A minibinder against a Bacillales DNA ligase

The binder covered a mostly helical surface of a Bacillales DNA ligase, where a leucine-rich patch and a glycine-containing loop were flanked by lysines and arginines. The starting design, 92 residues long, laid its second and third helices across this surface and reached a neighboring region with an acidic loop.

Target sequence: MGEKSVENLLQAIEDSKQNSLERLLFGLGIRYVGSKAAKTLASHFVTIDQLQQASFDDLVAIDEIGNKIADSVVKFFEEDKAERLISELQQLGLNMTYKGPKVTETVDDSPFSGKTVVLTGKLSIFTRQEAKQRIEALGGNVTGSVSKKTDLLIAGEEAGSKLDKAKKFEVEIWDESKFQEILEGETE

Starting binder: QDFEEYFSDLKDRMEEVMEEQGDEDEEEEEILEVFARNYNKIFERATTRARILMTLLMLELMDFLDEDDDIDPEEFVEIVETYYKLMIEVAQ

Predicted starting complex, target first:
Amino acid sequence: MGEKSVENLLQAIEDSKQNSLERLLFGLGIRYVGSKAAKTLASHFVTIDQLQQASFDDLVAIDEIGNKIADSVVKFFEEDKAERLISELQQLGLNMTYKGPKVTETVDDSPFSGKTVVLTGKLSIFTRQEAKQRIEALGGNVTGSVSKKTDLLIAGEEAGSKLDKAKKFEVEIWDESKFQEILEGETE
Amino acid sequence: QDFEEYFSDLKDRMEEVMEEQGDEDEEEEEILEVFARNYNKIFERATTRARILMTLLMLELMDFLDEDDDIDPEEFVEIVETYYKLMIEVAQ
Repeated sequence: MGEKSVENLLQAIEDSKQNSLERLLFGLGIRYVGSKAAKTLASHFVTIDQLQQASFDDLVAIDEIGNKIADSVVKFFEEDKAERLISELQQLGLNMTYKGPKVTETVDDSPFSGKTVVLTGKLSIFTRQEAKQRIEALGGNVTGSVSKKTDLLIAGEEAGSKLDKAKKFEVEIWDESKFQEILEGETE
Repeated sequence: QDFEEYFSDLKDRMEEVMEEQGDEDEEEEEILEVFARNYNKIFERATTRARILMTLLMLELMDFLDEDDDIDPEEFVEIVETYYKLMIEVAQ
């Protein structure tokens, strides 16, 4: 492998290290913990250290977390090889903190509260990550796919098939400038 | 039983959904769920070193799928299959 190929791989990996905790939890391969359970756990415990300290009872007290998931999480963190894995990932610079809205935060009457939102196309004012974080902070649920359950599509430049799907399902569509205008109305 | 066989069946179902103008996003979620279950089985048996590489590859895959807005259903399936094969190689 040449030096240039190694640099490209390392850069792609480096870029991915800043993902929110739920992405890391999904990537840790914990049995029965899929993407929904990972997000539930990450939003509730906030850091991997807090999740690691959770008891079985702490876990099953959470809505949507059943006995199988709770047992699996406890077993995963009891193993020495899990501790070594997490230590190695921390040394590599992976983020271990949830970056979305916290469970204890309330968001009243925001334009995104309770809405399923899809981002599509190239955003010029916001990065995709910034847009997602702003929407989630205001109570929205950002998903990658347009479905009949989608309430809003925010379309940047060069929007593709997701825009066509939104039109087919009669989903409300905003451009990025309207998104910015609405966000500015929420800042005080 | 094998990921490749089951995945091939899902690819056939995706093509059928596309021909009938169905909702390919629901099929993409099913493909990811199947991938996740098989990933977890491999991860559970892997060495710590292999697990590190698998975790990093999974994070990169998720970023790639989130950033590329216009992945058609056939391309989506090929991307997921490619990363799964890389993870199998890493786990050996």

All structures and effects on binding here are estimates from computer modelling, and none was measured. Each trial mutated the binder and was compared with the parent sequence, meaning the best design up to that point.

Trial 1. Tyr39 to Ala with Leu59 to Trp was disfavored by the calculation. Tyr39, in helix 2, had hydrogen-bonded to the backbone of target Gly27, while Leu59, in helix 3, lay against target Arg23 and Leu94. The mutant could not be placed reliably. Alanine lacks the hydroxyl and tryptophan may have crowded the site, so either could have been responsible.

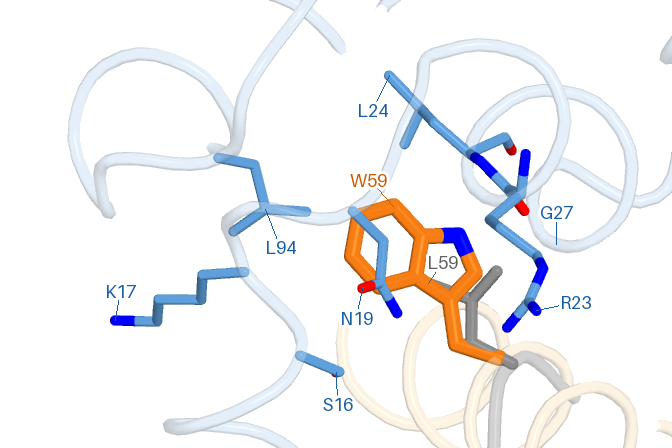
Leu59 to Trp near target Arg23 and Leu94, with the old side chain gray, the new one orange and target residues blue. Dashes in these pictures mark polar contacts in a single prediction; the text counts only contacts that most of the models share.

Trial 2. Phe43 to Asn, Glu60 to Asp and Asp63 to Tyr were together predicted to be deleterious. Phe43 had covered target Leu28, Gly29 and Leu85, and Glu60 had touched target Ala12. Asp63 had made a hydrogen bond to target Asn19 and a salt bridge to Arg23. No dependable complex emerged, but asparagine plausibly suited the leucines poorly, and tyrosine could not supply the charge.

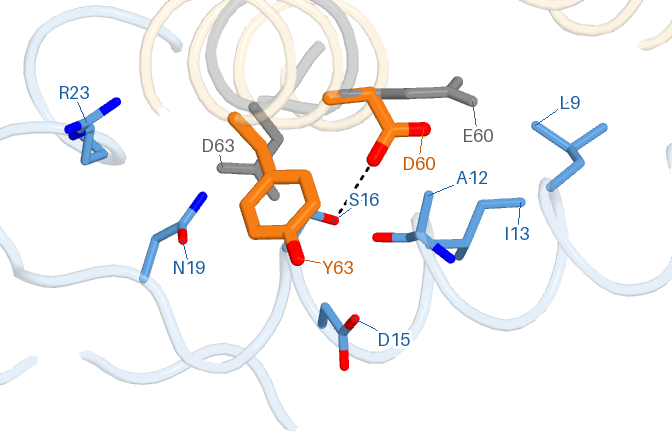
Glu60 to Asp and Asp63 to Tyr near target Ala12, Asn19 and Arg23.

Trial 3. The calculation disfavored Asp25 to Thr, Glu44 to Asp and Leu59 to Asn, and left the binding mode uncertain. Threonine gave up the charge that had paired Asp25 with target Lys165, and asparagine put a polar group where Leu59 had met target Leu94. Glu44 had only grazed target Arg31 and Lys81, making it a less likely cause.

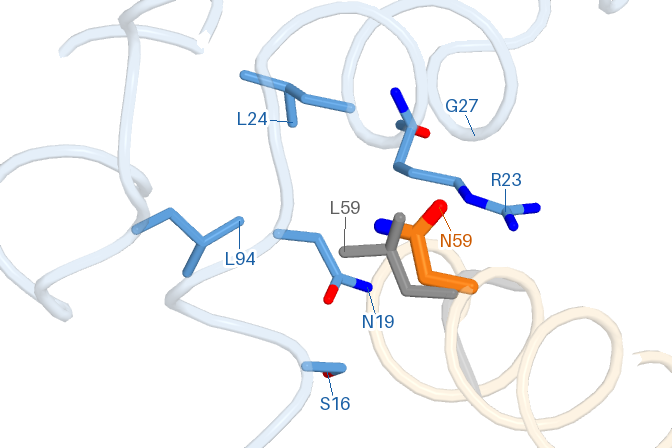
Leu59 to Asn near target Arg23, Leu24 and Leu94.

Trial 4. Met62 to Ile plus Asp69 to Asn was predicted to be deleterious. Met62 had rested on target Arg23 and Phe26. Asp69, in the acidic loop, had hydrogen-bonded to target Thr120 and the Gly121 backbone and formed a salt bridge with Lys162. With no trustworthy placement for the mutant, the lost charge and isoleucine's branched shape both remained possible explanations.

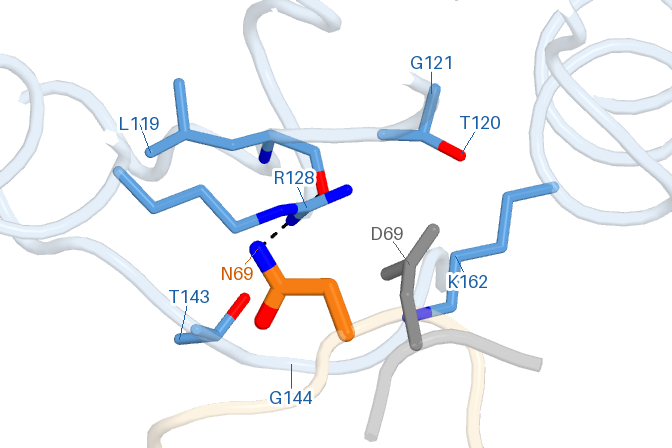
Asp69 to Asn near target Thr120, Gly121 and Lys162.

Trial 5. Phe43 to Met with Thr55 to Ile was favored by the calculation and became the parent sequence. Thr55, in helix 3, had hydrogen-bonded to the backbone of target Gly27, whereas isoleucine nestled against target Leu28, Leu85 and Leu89. Met43 kept only the Leu28 contact. Better burial of the leucine patch probably outweighed the lost bond, although neither mutation was tried alone.

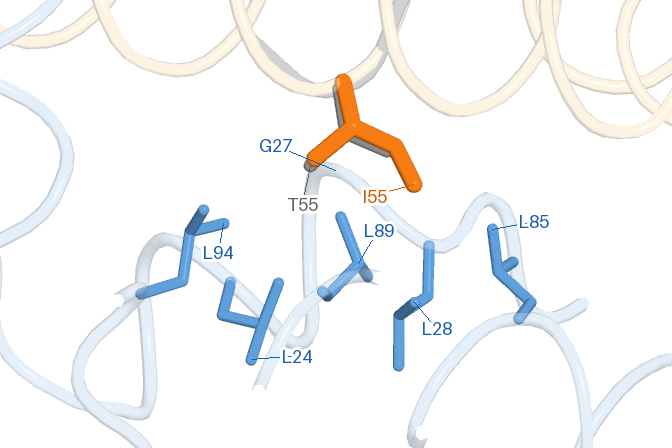
Thr55 to Ile among target Leu28, Leu85 and Leu89.

Trial 6. Glu26 to Asp, Glu33 to Tyr and Leu56 to Tyr were strongly disfavored by the calculation, which found no convincing arrangement. Neither glutamate had engaged the target consistently, but Leu56 had sat against target Ile13, Lys17 and Leu94. Tyrosine may have been too large or too polar for that space.

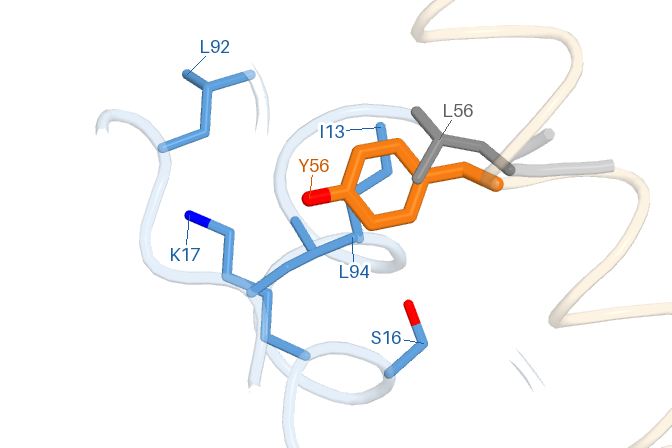
Leu56 to Tyr near target Ile13, Lys17 and Leu94.

Trial 7. Glu33 to Gln, Arg51 to Trp and Glu60 to Phe were predicted to be highly deleterious. Glu33 had lacked a regular partner, Arg51 had leaned on target Leu85 near the like-charged Lys81, and Glu60 had touched target Ala12 and Ile13. The aromatic rings might have been too bulky, but the modelled complex was too uncertain to tell.

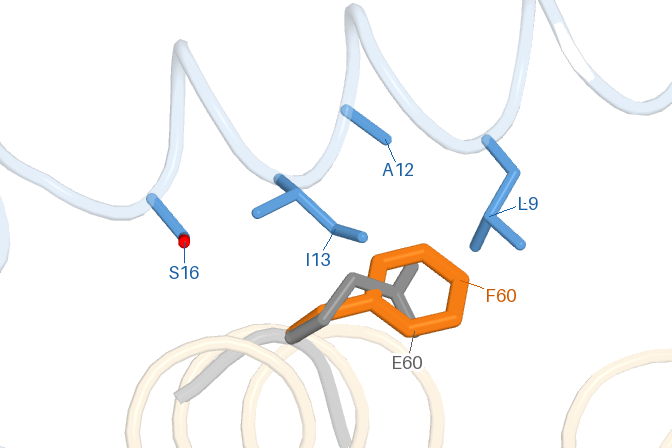
Glu60 to Phe near target Ala12 and Ile13.

Trial 8. The calculation strongly favored Asp23 to Glu, Ala36 to His and Asn40 to Val, and all were carried forward. In helix 2, where Ala36 had made no lasting contact, histidine lay against target Phe26 and hydrogen-bonded to its backbone. Val40 kept asparagine's contact with target Gly29 and added Arg31. Binder position 23 stayed unengaged, and Asp70 lost its bond to the target Ser161 backbone. The gain therefore probably came from helix 2 fitting the target's glycine-containing loop more closely.

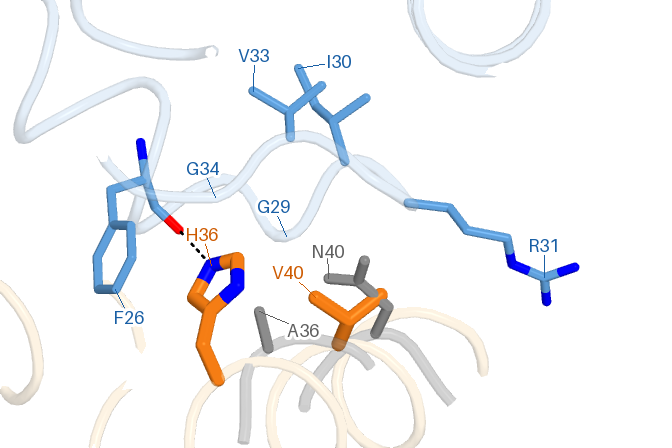
Asn40 to Val and Ala36 to His near target Phe26, Gly29 and Arg31.

Trial 9. His36 to Asn, Glu78 to Ile and Thr82 to Ile were predicted to be very deleterious. Asn36 still touched target Phe26 but missed its backbone, and binder Asp69 lost its salt bridge to target Lys162. The other mutations lay in helix 4, outside the interface. This pointed to the histidine's reach, though effects on the binder's fold could not be excluded.

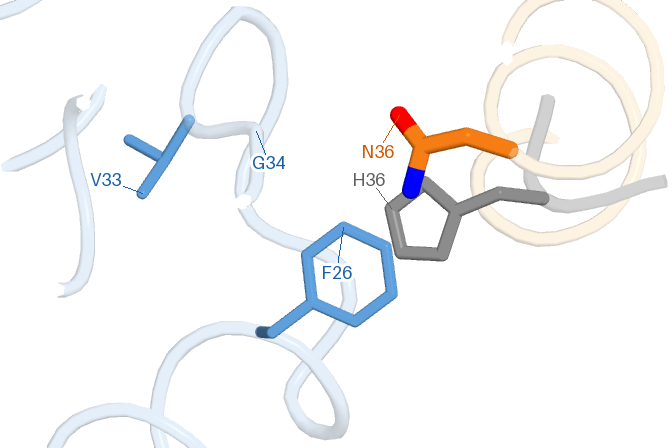
His36 to Asn near target Phe26.

Trial 10. Met58 to Gly with Glu67 to Ala was disfavored by the calculation. Glycine removed the contact with target Phe26 and may have loosened helix 3, while alanine lost a marginal contact with target Arg128. Binder Asp69 also let go of target Thr120 and Gly121. A new bond from His36 to the target Val33 backbone apparently did not compensate.

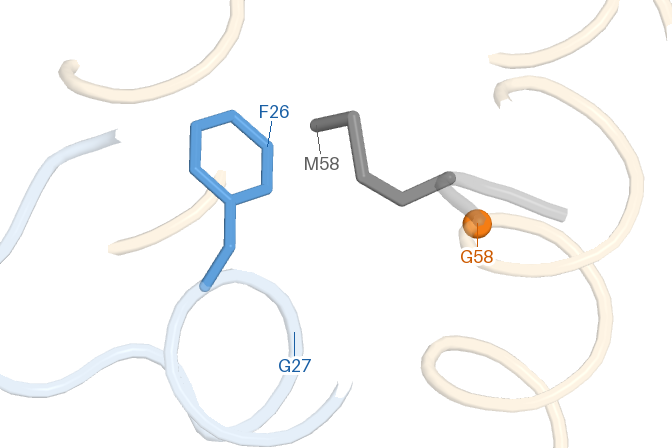
Met58 to Gly near target Phe26 and Gly27.

Trial 11. Arg51 to Gln and Asp63 to Asn were jointly predicted to be neutral, and the parent sequence stayed. Gln51 remained on target Leu85 without repelling Lys81, which gained a hydrogen bond to the binder's Ala46 backbone. Asn63 traded the salt bridge with target Arg23 for a hydrogen bond and lost Ser16 and Asn19. These effects may have cancelled, or each may have been small.

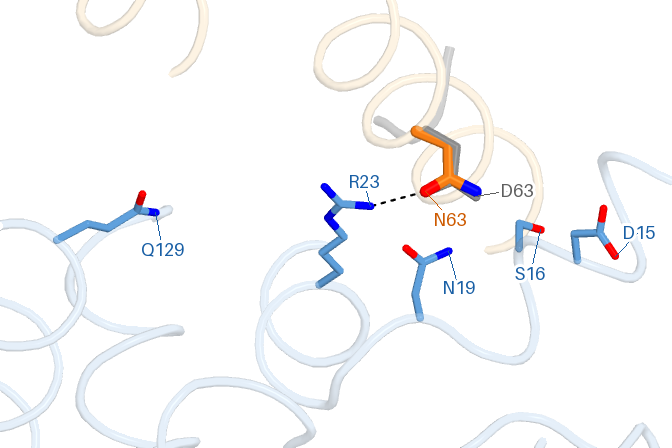
Asp63 to Asn near target Ser16, Asn19 and Arg23.

Trial 12. Val40 to Ser, Arg45 to Lys and Met62 to Gln were also predicted to be neutral and were not kept. Ser40 lost target Arg31 but hydrogen-bonded to the Gly29 backbone. Gln62 kept contact with target Arg23, bonded to its backbone and touched Phe26, while position 45 remained uninvolved. Polar residues seemed tolerable here when they found backbone partners.

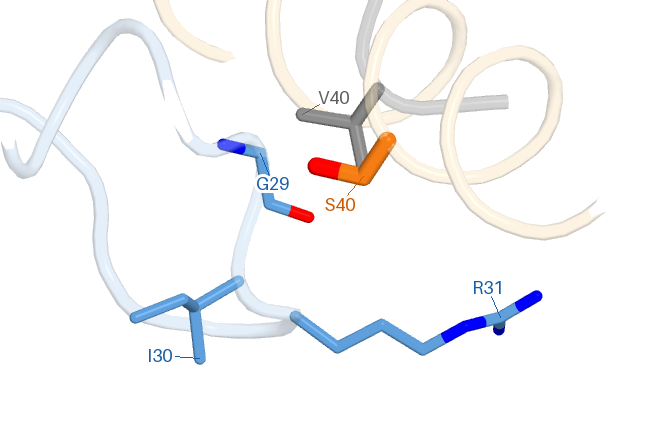
Val40 to Ser near target Gly29 and Arg31.

Trial 13. His36 to Asn, Glu60 to Gln and Asp69 to Trp were heavily disfavored by the calculation. Asn36 again missed the backbone of target Phe26. Trp69 lay against target Leu119, Thr120 and Arg128, but sacrificed the salt bridges to Arg128 and Lys162 and the bonds to Thr120 and Gly121. Gln60 extended its contact from target Ala12 to Leu9 and Ile13. The extra surface contact seemingly could not replace the lost polar interactions.

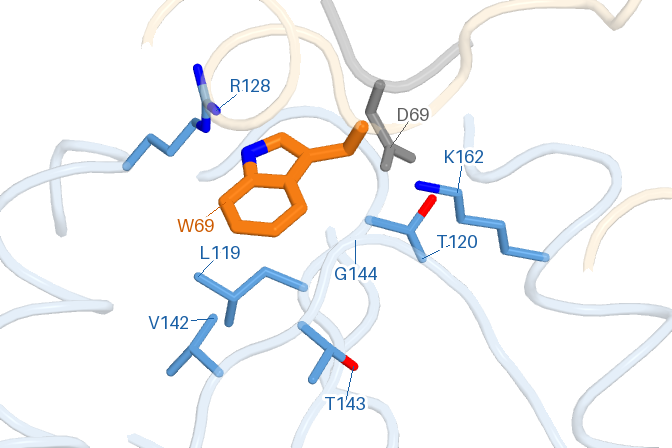
Asp69 to Trp near target Leu119, Thr120, Arg128 and Lys162.

Trial 14. The calculation disfavored Leu59 to His, Glu60 to Asn and Tyr83 to Met. His59 kept target Arg23 and added Ser16, Asn19 and Leu24, while binder Asp63 lost Ser16. Asn60 moved from target Ala12 to Ile13, and position 83 stayed off the interface. The contacts alone did not explain the decline, though burying polar groups beside hydrophobic residues may have been costly.

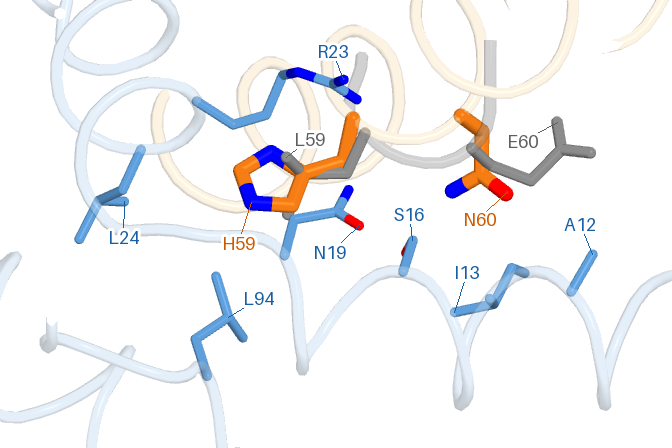
Leu59 to His and Glu60 to Asn near target Ile13, Ser16, Arg23 and Leu24.

Trial 15. Glu44 to Phe, Ile55 to Pro and Asp63 to Asn were predicted to be deleterious. Phe44 forfeited a salt bridge to target Arg31, and Asn63 again kept only a hydrogen bond to target Arg23. Pro55 touched target Gly27 and Leu89 but left Leu28 and Leu85, as did its binder neighbors. Since Asn63 had been tolerated in trial 11, the lost Arg31 pairing or a proline-distorted helix 3 was the likelier cause.

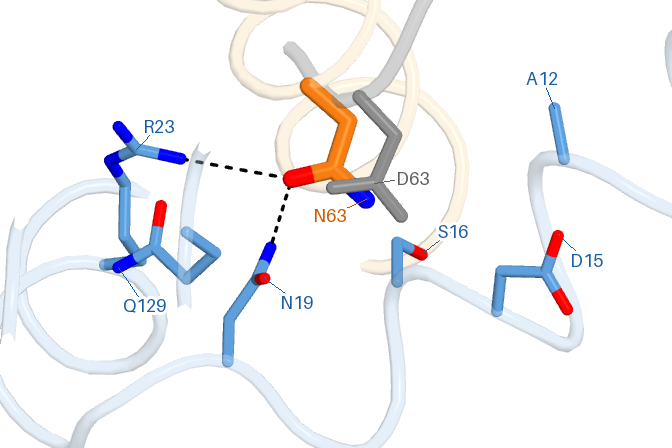
Asp63 to Asn near target Ser16, Asn19 and Arg23.

Trial 16. Glu60 to Ile, Asp68 to Ile and Ile71 to Leu were predicted to be beneficial and were retained. Ile60 met target Ile13, a good hydrophobic match, where glutamate had touched Ala12. In the loop, Ile68 newly brushed target Lys162 and position 71 stayed unengaged. Binder Asp25 gained hydrogen bonds to target Thr143 and Ser145, while Leu56 lost target Lys17. No single mutation could be credited.

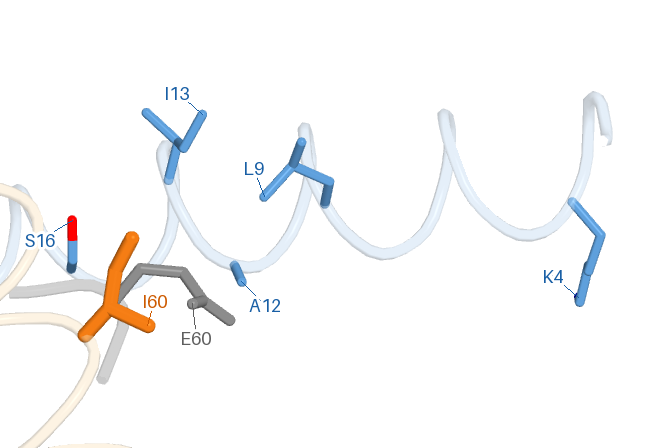
Glu60 to Ile near target Ala12 and Ile13.

The best design combined the mutations of trials 5, 8 and 16. It had a confidently modelled interface and was strongly favored by the calculation over the start.

Final binder: QDFEEYFSDLKDRMEEVMEEQGEEDEEEEEILEVFHRNYVKIMERATTRARILMILLMLILMDFLDEIDDLDPEEFVEIVETYYKLMIEVAQ

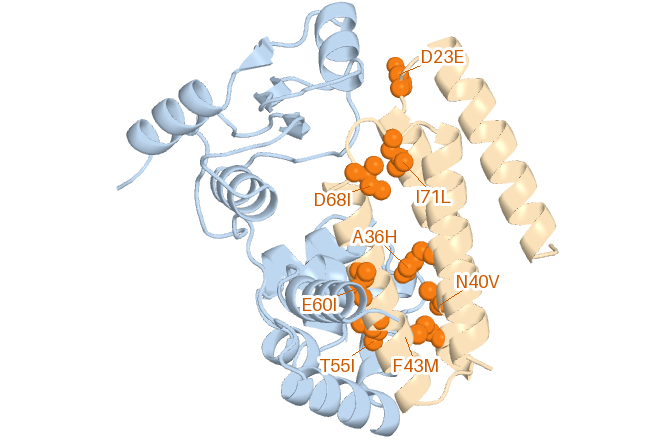
The final complex, with the target pale blue, the binder pale orange and side chains that differ from the start as orange spheres.

Because mutations came in groups, the preferences at single positions are inferences. The predictions favored medium-sized hydrophobic side chains in the center: binder Met43 and Ile55 on the target's Leu28, Leu85 and Leu89 patch, Leu56 on Leu94, Met58 on Phe26, Leu59 near Arg23, and Ile60 on Ile13. Along helix 2 they favored His36 and Tyr39 bonding to the backbones of target Phe26 and Gly27. At the rim they favored acids facing basic target residues, especially Asp69 by Lys162, and perhaps Glu44 by Arg31. Binder positions 40, 51, 62 and 63 tolerated uncharged polar substitutes. Designs fared worse with aromatic rings at 56, 59 or 60, polar residues at 59, asparagine at 36, no charge at 69, or glycine or proline within helix 3.